# Varying a nanobody against a bacterial mRNA interferase

The most distinctive residue of this site on a bacterial mRNA interferase was a loop arginine, followed by a largely nonpolar run of isoleucine, tyrosine and proline. A glutamate-rich helix lay nearby. All structures and effects on binding described here came from computational prediction, and none was measured.

Target sequence: MGVVAKRFDVFLVNLDPTIGSEIQKTRPCVIVSPDEMNRYISTVIIAPMTTRGRIYPTRVICQFQGKDGQIVIDQIRTVDKSRLVKKIGQISQEEQREVLDILAEMFAE

Starting nanobody: EVKLVESGGGLVQPGGSLRLSCAASGGTAKKYILGWYRQTPGKQRDLVADIDLLGGKTYGDSVKGRFTISRDNTKNTVYLQMNSLKPEDTAVYYCARIDPGLRRRRFLETYYWGQGTQVTVSS

Predicted complex (target, then binder):
Amino acid sequence: MGVVAKRFDVFLVNLDPTIGSEIQKTRPCVIVSPDEMNRYISTVIIAPMTTRGRIYPTRVICQFQGKDGQIVIDQIRTVDKSRLVKKIGQISQEEQREVLDILAEMFAE
Amino acid sequence: EVKLVESGGGLVQPGGSLRLSCAASGGTAKKYILGWYRQTPGKQRDLVADIDLLGGKTYGDSVKGRFTISRDNTKNTVYLQMNSLKPEDTAVYYCARIDPGLRRRRFLETYYWGQGTQVTVSS
Repeated sequence: MGVVAKRFDVFLVNLDPTIGSEIQKTRPCVIVSPDEMNRYISTVIIAPMTTRGRIYPTRVICQFQGKDGQIVIDQIRTVDKSRLVKKIGQISQEEQREVLDILAEMFAE
Repeated sequence: EVKLVESGGGLVQPGGSLRLSCAASGGTAKKYILGWYRQTPGKQRDLVADIDLLGGKTYGDSVKGRFTISRDNTKNTVYLQMNSLKPEDTAVYYCARIDPGLRRRRFLETYYWGQGTQVTVSS
């Protein structure tokens, strides 16, 4: 049992494991997988957060720890829970609703 | 309802400068882009510059290095500083708001336009 990860938590996540002299990359990411998955399998689904890039229909404008940025739903990926370094917060209720709305619209028939 | 109010157009000599302003108000969408388009008679509106809420900017090729877009989020106002103006910059300049959207996997952009302000570059 690793770190407890719940939907809409923000974690620092190691995205690129290093081999040899490669530099590790750690970024804030939102857990978007449901807690029914998060409790029972070894992976979670994350969406990265960034202060860069253009806004886009599949991205959620957010404010996290005093900084403006975006949650990049178009770049969700599955990661093993061992990549979750540290919980650093949770996105707001309004941002949570927007994330769910975008996921629903992206995958609607 | 979205309202866009432009100001700052006019007549200027080649090599001169103008600053356009656009005050935006209304609308319920949280993510949108503000910008400037221009149109000469008989042609489509062309992007001059736009800026999003995170400060990301796009410029048309013919204005890069001469025009600068900026915004004041507290006043919801976008500015276009136009330097080194040329006769080919003569056009009606429209403030625009673009609301990107996603509906059932389809990208939808809603455009809102100001009334336009004439810029004329002539000796």

Numbering is sequential along each chain, with no antibody scheme. At the start, the binder's CDR2 faced target Arg54 and Ile55, CDR1 reached the same loop and target Glu94, and CDR3 spanned from target Pro57 to the C-terminal tail.

## Round 1: Thr58Lys and Arg105Gly

Binder Thr58 had hydrogen-bonded to target Arg54, and binder Arg105 to the backbones of target Glu105 and Glu109. Relative to the start, predicted binding improved, and both replacements were kept.

Lys58 only grazed the arginine, and Gly105 retained just the main-chain bond to Glu105. Binder Leu102, however, gained packing against target Thr58 and Ile102. Glycine's flexibility may have let CDR3 settle, though this round did not separate the replacements.

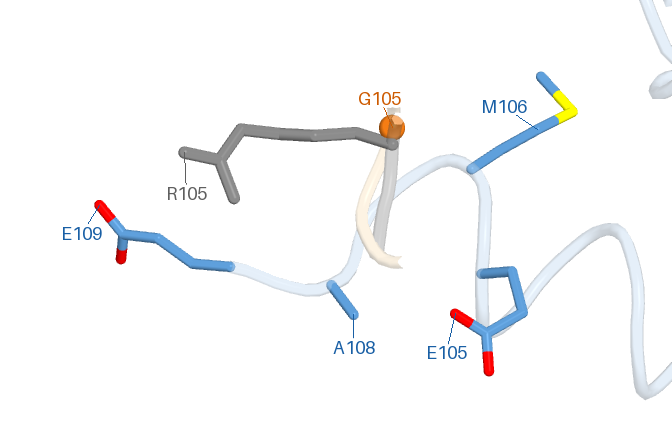
Arg105Gly near target Glu105 and Glu109, with the old side chain gray, the new residue orange and the target blue. Each close-up shows one of several predicted models, with close polar atoms joined by dashes; the text follows the consensus of the predictions, so the two can differ.

## Round 2: Asp50Met and Leu53Gln

Binder Asp50 had formed a salt bridge with target Arg54, while Leu53 brushed target Ile55. With these replacements in the sequence, computed affinity was lower than for the best design so far, and they were dropped.

Gln53 packed against target Ile55 and Ile61, but Met50 found no lasting partner, and CDR1's contacts shifted. Removing the charge opposite Arg54 probably outweighed the added packing.

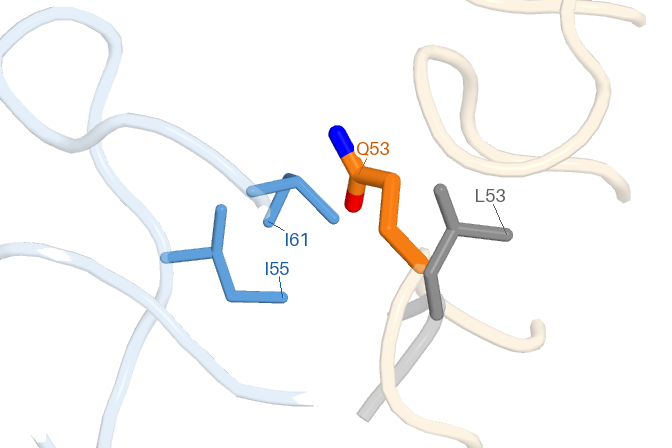
Leu53Gln beside target Ile55 and Ile61.

## Round 3: Asp50Tyr and Asp52Glu

Alongside the Asp50 salt bridge, binder Asp52 had rested on target Ile55 and hydrogen-bonded to its backbone. The pair rendered the modelled binder less potent and was discarded.

Tyr50 hardly reached target Arg54. Glu52 kept the backbone bond and made its own salt bridge to that arginine, suggesting that an acid here could not simply stand in for Asp50.

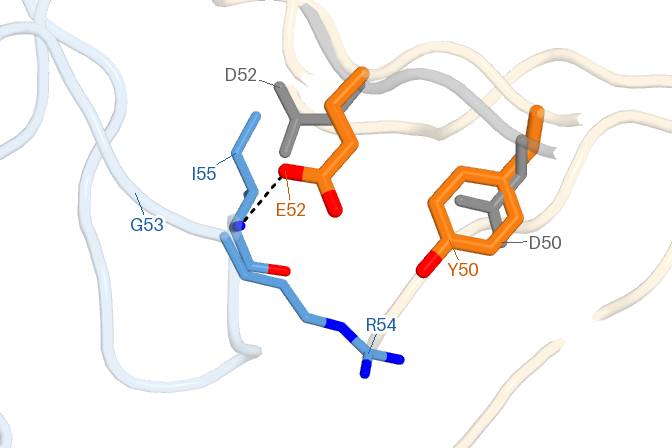
Asp50Tyr and Asp52Glu around target Arg54 and Ile55.

## Round 4: Lys58Glu and Arg103His

Binder Lys58 and Arg103 had made only glancing contact with target Arg54 and Glu105, respectively. With both replaced, the binder was expected to bind less tightly, so neither change stayed.

Glu58 lay against Arg54, and His103 hydrogen-bonded to Glu105. These apparently favorable contacts did not explain the loss.

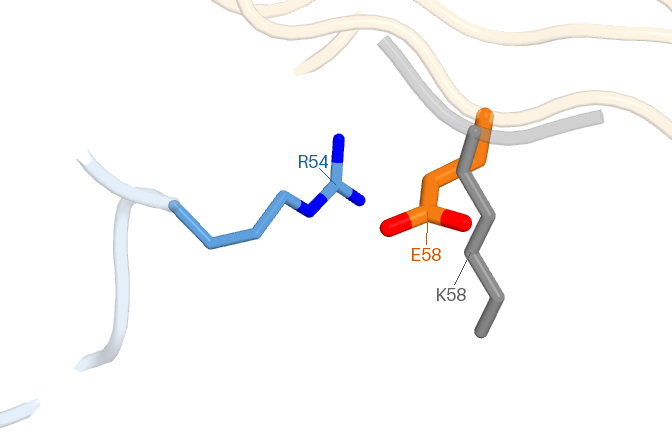
Lys58Glu beside target Arg54.

## Round 5: Leu53Ile and Arg104Tyr

Binder Leu53 had skimmed target Ile55, while Arg104 lay along target Ala108 and Glu109, its backbone bonded to target Glu105. Predicted binding deteriorated, and the pair was set aside.

Tyr104 reproduced those contacts and Ile53 met target Ile61, but binder Leu102 lost target Ile102. Removing a positive charge beside the acidic tail may have contributed.

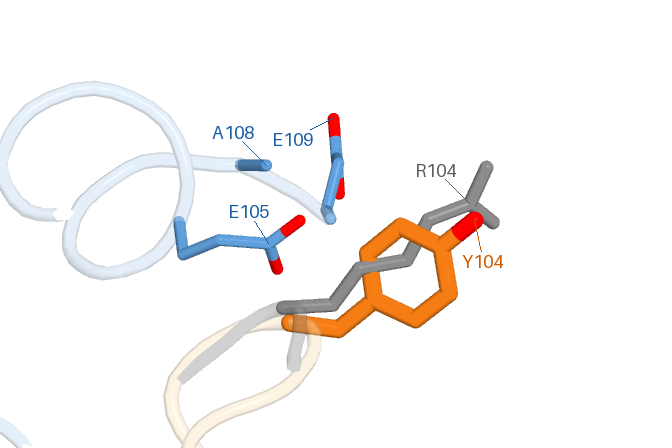
Arg104Tyr with target Glu105, Ala108 and Glu109.

## Round 6: Leu54Thr

Binder Leu54 had nestled against target Ile55, Asp68, Gly69 and Gln70. Once threonine was in place, computed affinity was lower, so leucine stayed.

Thr54 still touched Ile55 and hydrogen-bonded to the backbone of target Gly53, but lost the Asp68 to Gln70 stretch. Leucine's longer nonpolar reach was apparently worth more than a hydrogen bond, which must compete with water.

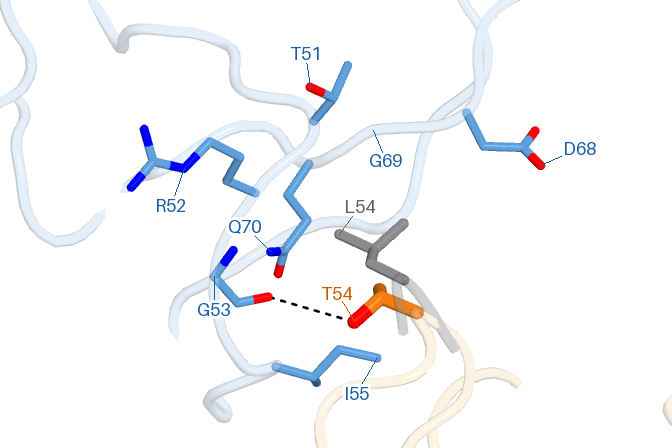
Leu54Thr among target Gly53, Ile55 and Asp68 to Gln70.

## Round 7: Arg104Ser and Phe107Val

Binder Arg104 had lined the target's tail, and Phe107 had covered target Tyr56, Pro57 and Thr58. These replacements made for a weaker predicted binder and were not retained.

Ser104 hydrogen-bonded to the backbone of target Glu109 but gave up the packing, and Val107 reached only Pro57. Both smaller side chains probably buried less surface.

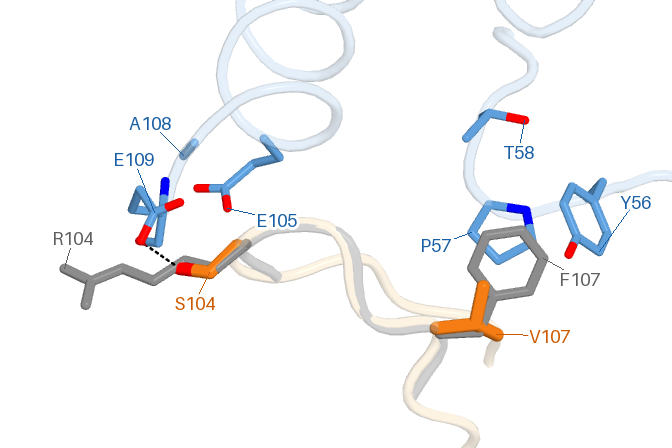
Arg104Ser and Phe107Val with target Tyr56 to Thr58, Glu105, Ala108 and Glu109.

## Round 8: Ile33Tyr and Asp52Trp

Binder Ile33 had scarcely met target Arg54, while Asp52 held target Ile55. With both aromatics, the binder was expected to bind about as tightly, and the best design so far stood.

Tyr33 hydrogen-bonded to Arg54 and the Ile55 backbone, and Trp52 spread across both residues to target Ile61 and Gln70. Binder Leu54 lost Ile55 and Gln70, so the rings may largely have traded one set of contacts for another.

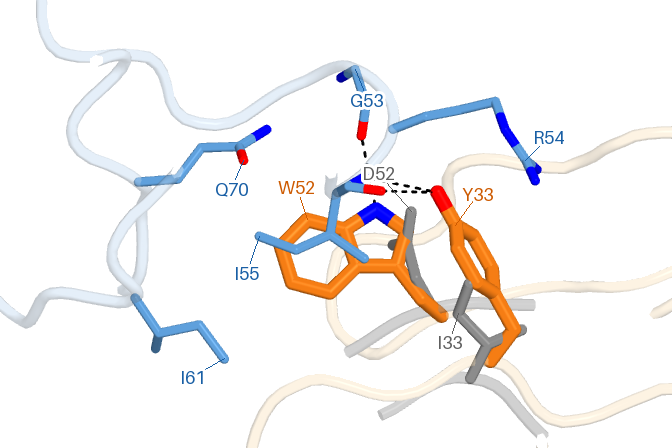
Ile33Tyr and Asp52Trp with target Arg54, Ile55, Ile61 and Gln70.

## Round 9: Pro100Leu

Binder Pro100 had sat against target Pro57. Relative to the best design so far, modelled binding improved, and the replacement was carried forward.

Leu100 packed against target Ile55 instead. The longer aliphatic side chain probably shielded that isoleucine from water, though releasing proline's backbone constraint could also have helped.

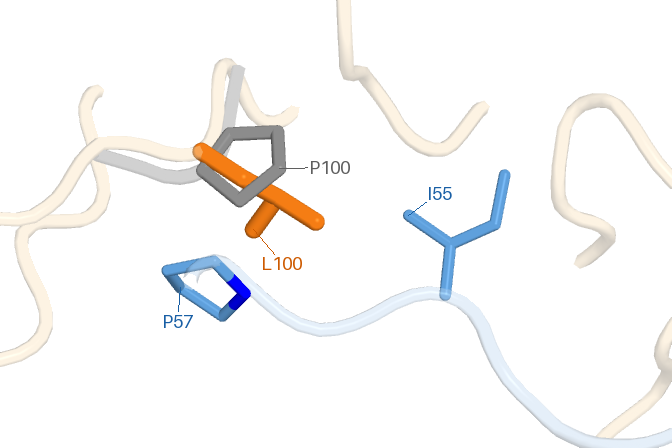
Pro100Leu with target Ile55 and Pro57.

## Round 10: Asp50Gln and Phe107Leu

Binder Asp50 had paired with target Arg54, and Phe107 had spanned target Tyr56 to Thr58. Once both were replaced, predicted affinity was far lower, and the variant was dropped.

Gln50 made no stable contact, while Leu107 kept Tyr56 and Pro57 but lost Thr58. As with methionine and tyrosine at binder position 50, the missing salt bridge was the likeliest cause.

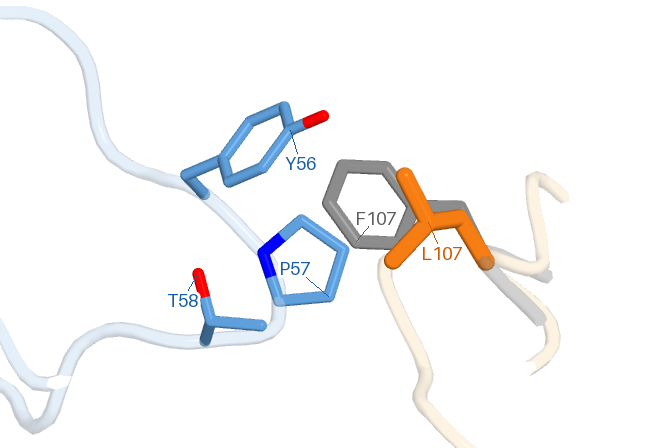
Phe107Leu against target Tyr56, Pro57 and Thr58.

## Round 11: Lys31Arg and Leu102Pro

Binder Lys31 had bonded to the backbones of target Pro57 and Arg59 and formed a salt bridge with target Glu98. Binder Leu102 had lodged among target Pro57, Thr58, Ile102, Glu105 and Met106. The pair rendered the binder far less potent in the prediction and was discarded.

The complex could not be modelled reliably, leaving no new contacts to interpret. Proline may have distorted CDR3, or arginine may have fitted the lysine's site poorly.

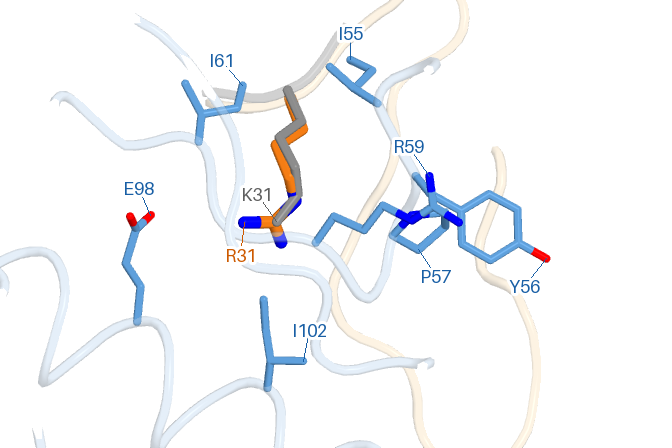
Lys31Arg with target Pro57, Arg59 and Glu98.

## Round 12: Lys30His and Phe107Ile

Binder Lys30 had formed a salt bridge with target Glu94, while Phe107 covered target Tyr56 to Thr58. The variant was expected to bind about as tightly as the best design so far and was not adopted.

His30 hydrogen-bonded to target Glu98, and Ile107 touched the same residues as Leu107 had. That pointed further toward Asp50Gln as the main liability in round 10, although His30 could have masked a cost here.

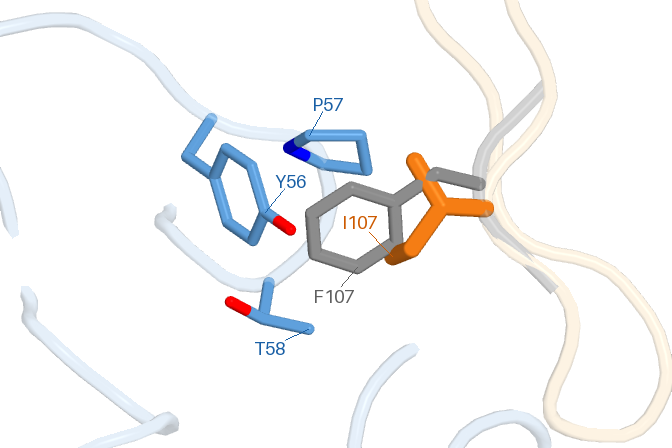
Phe107Ile against target Tyr56, Pro57 and Thr58.

## Round 13: Lys31Asp and Gly101Phe

Binder Lys31 had linked the target's loop backbone to Glu98, whereas Gly101 merely brushed target Pro57. Computed binding deteriorated sharply, and neither replacement was kept.

Asp31 lost the lysine's hydrogen bonds and salt bridge, binder Lys30 lost target Glu94, and Phe101 added no real packing. A short acid probably suited neither the backbone carbonyls nor the nearby glutamate, though its effect was not isolated.

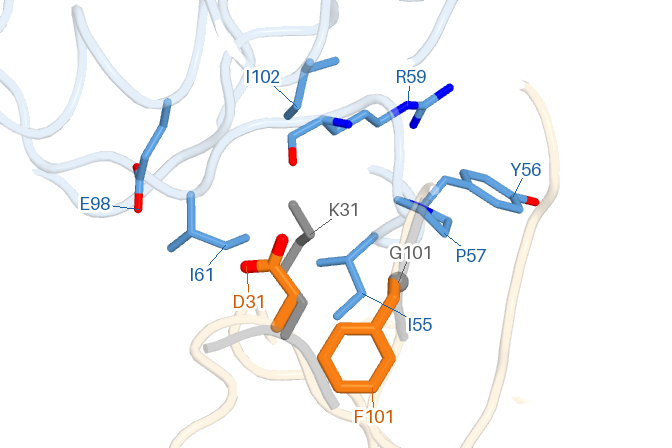
Lys31Asp and Gly101Phe near target Pro57, Arg59 and Glu98.

## Round 14: Leu34Met and Leu53Pro

Binder Leu34 had no persistent target contact, and Leu53 by now rested on target Ile61. With both replaced, predicted affinity was essentially unchanged, so the leucines remained.

Met34 stayed off the interface and Pro53 still met Ile61, suggesting some tolerance at both positions.

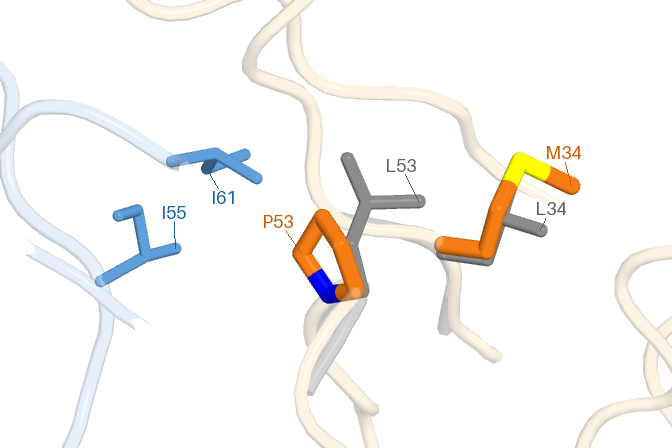
Leu34Met and Leu53Pro with target Ile55 and Ile61.

## Round 15: Gly56Ser and Lys57Ile

Binder Gly56 and Lys57 had both sat at the fringe of target Arg54. The replacements rendered the modelled binder more potent, and both were carried forward.

Ser56 now packed against the arginine, while Ile57 remained peripheral. The added contact, the removal of a positive charge near Arg54, or both could have accounted for the gain.

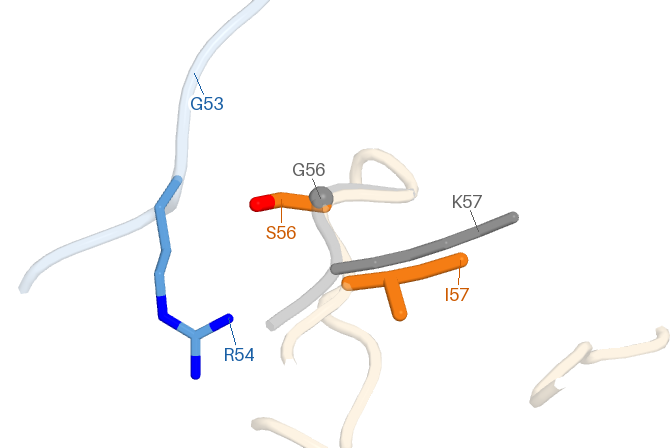
Gly56Ser and Lys57Ile beside target Gly53 and Arg54.

## Round 16: Gly105Arg

Binder Gly105 had shared a main-chain hydrogen bond with target Glu105. With the original arginine restored, the binder was expected to bind less tightly, so glycine stayed.

Arg105 regained its bond to the backbone of target Glu109, but binder Arg104 lost its packing there and binder Phe107 lost target Tyr56. This single replacement supported glycine's role in round 1, perhaps through letting its neighbors seat better.

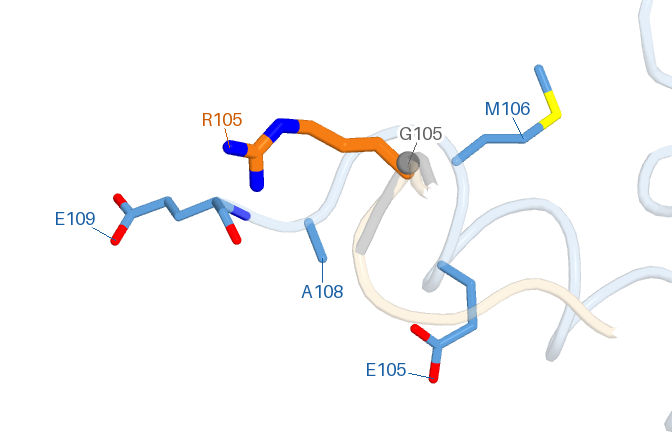
Gly105Arg near target Glu105, Ala108 and Glu109.

## The resulting design and what the target favors

The best design overall came from round 15 and carried Gly56Ser, Lys57Ile, Thr58Lys, Pro100Leu and Arg105Gly. It was predicted to bind far better than the start, with a confidently modelled interface.

Final sequence: EVKLVESGGGLVQPGGSLRLSCAASGGTAKKYILGWYRQTPGKQRDLVADIDLLGSIKYGDSVKGRFTISRDNTKNTVYLQMNSLKPEDTAVYYCARIDLGLRRGRFLETYYWGQGTQVTVSS

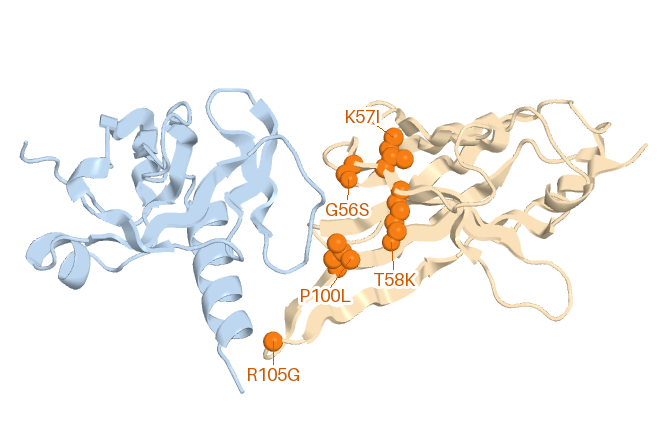
The final complex, with the target pale blue, the binder pale orange and side chains differing from the start as orange spheres.

The predictions favored an acid at binder position 50 opposite target Arg54, with Ser56 and Ile57 nearby, and a lysine at 31 to hydrogen-bond with the loop backbone. Binder leucines supplied much of the packing: Leu54 against target Asp68 to Gln70, Leu100 on target Ile55, and Leu102 between loop and helix. Along the target's tail, the preferred binder residues were a long, basic Arg104 followed by Gly105, while position 107 suited a sizeable hydrophobe over target Tyr56 and Pro57.

The largest predicted losses came in paired replacements that removed binder Asp50, Lys31 or Leu102, and shortening Leu54 was also unfavorable. Extra hydrogen bonds or bulk brought no predicted gain when they came at the expense of existing packing.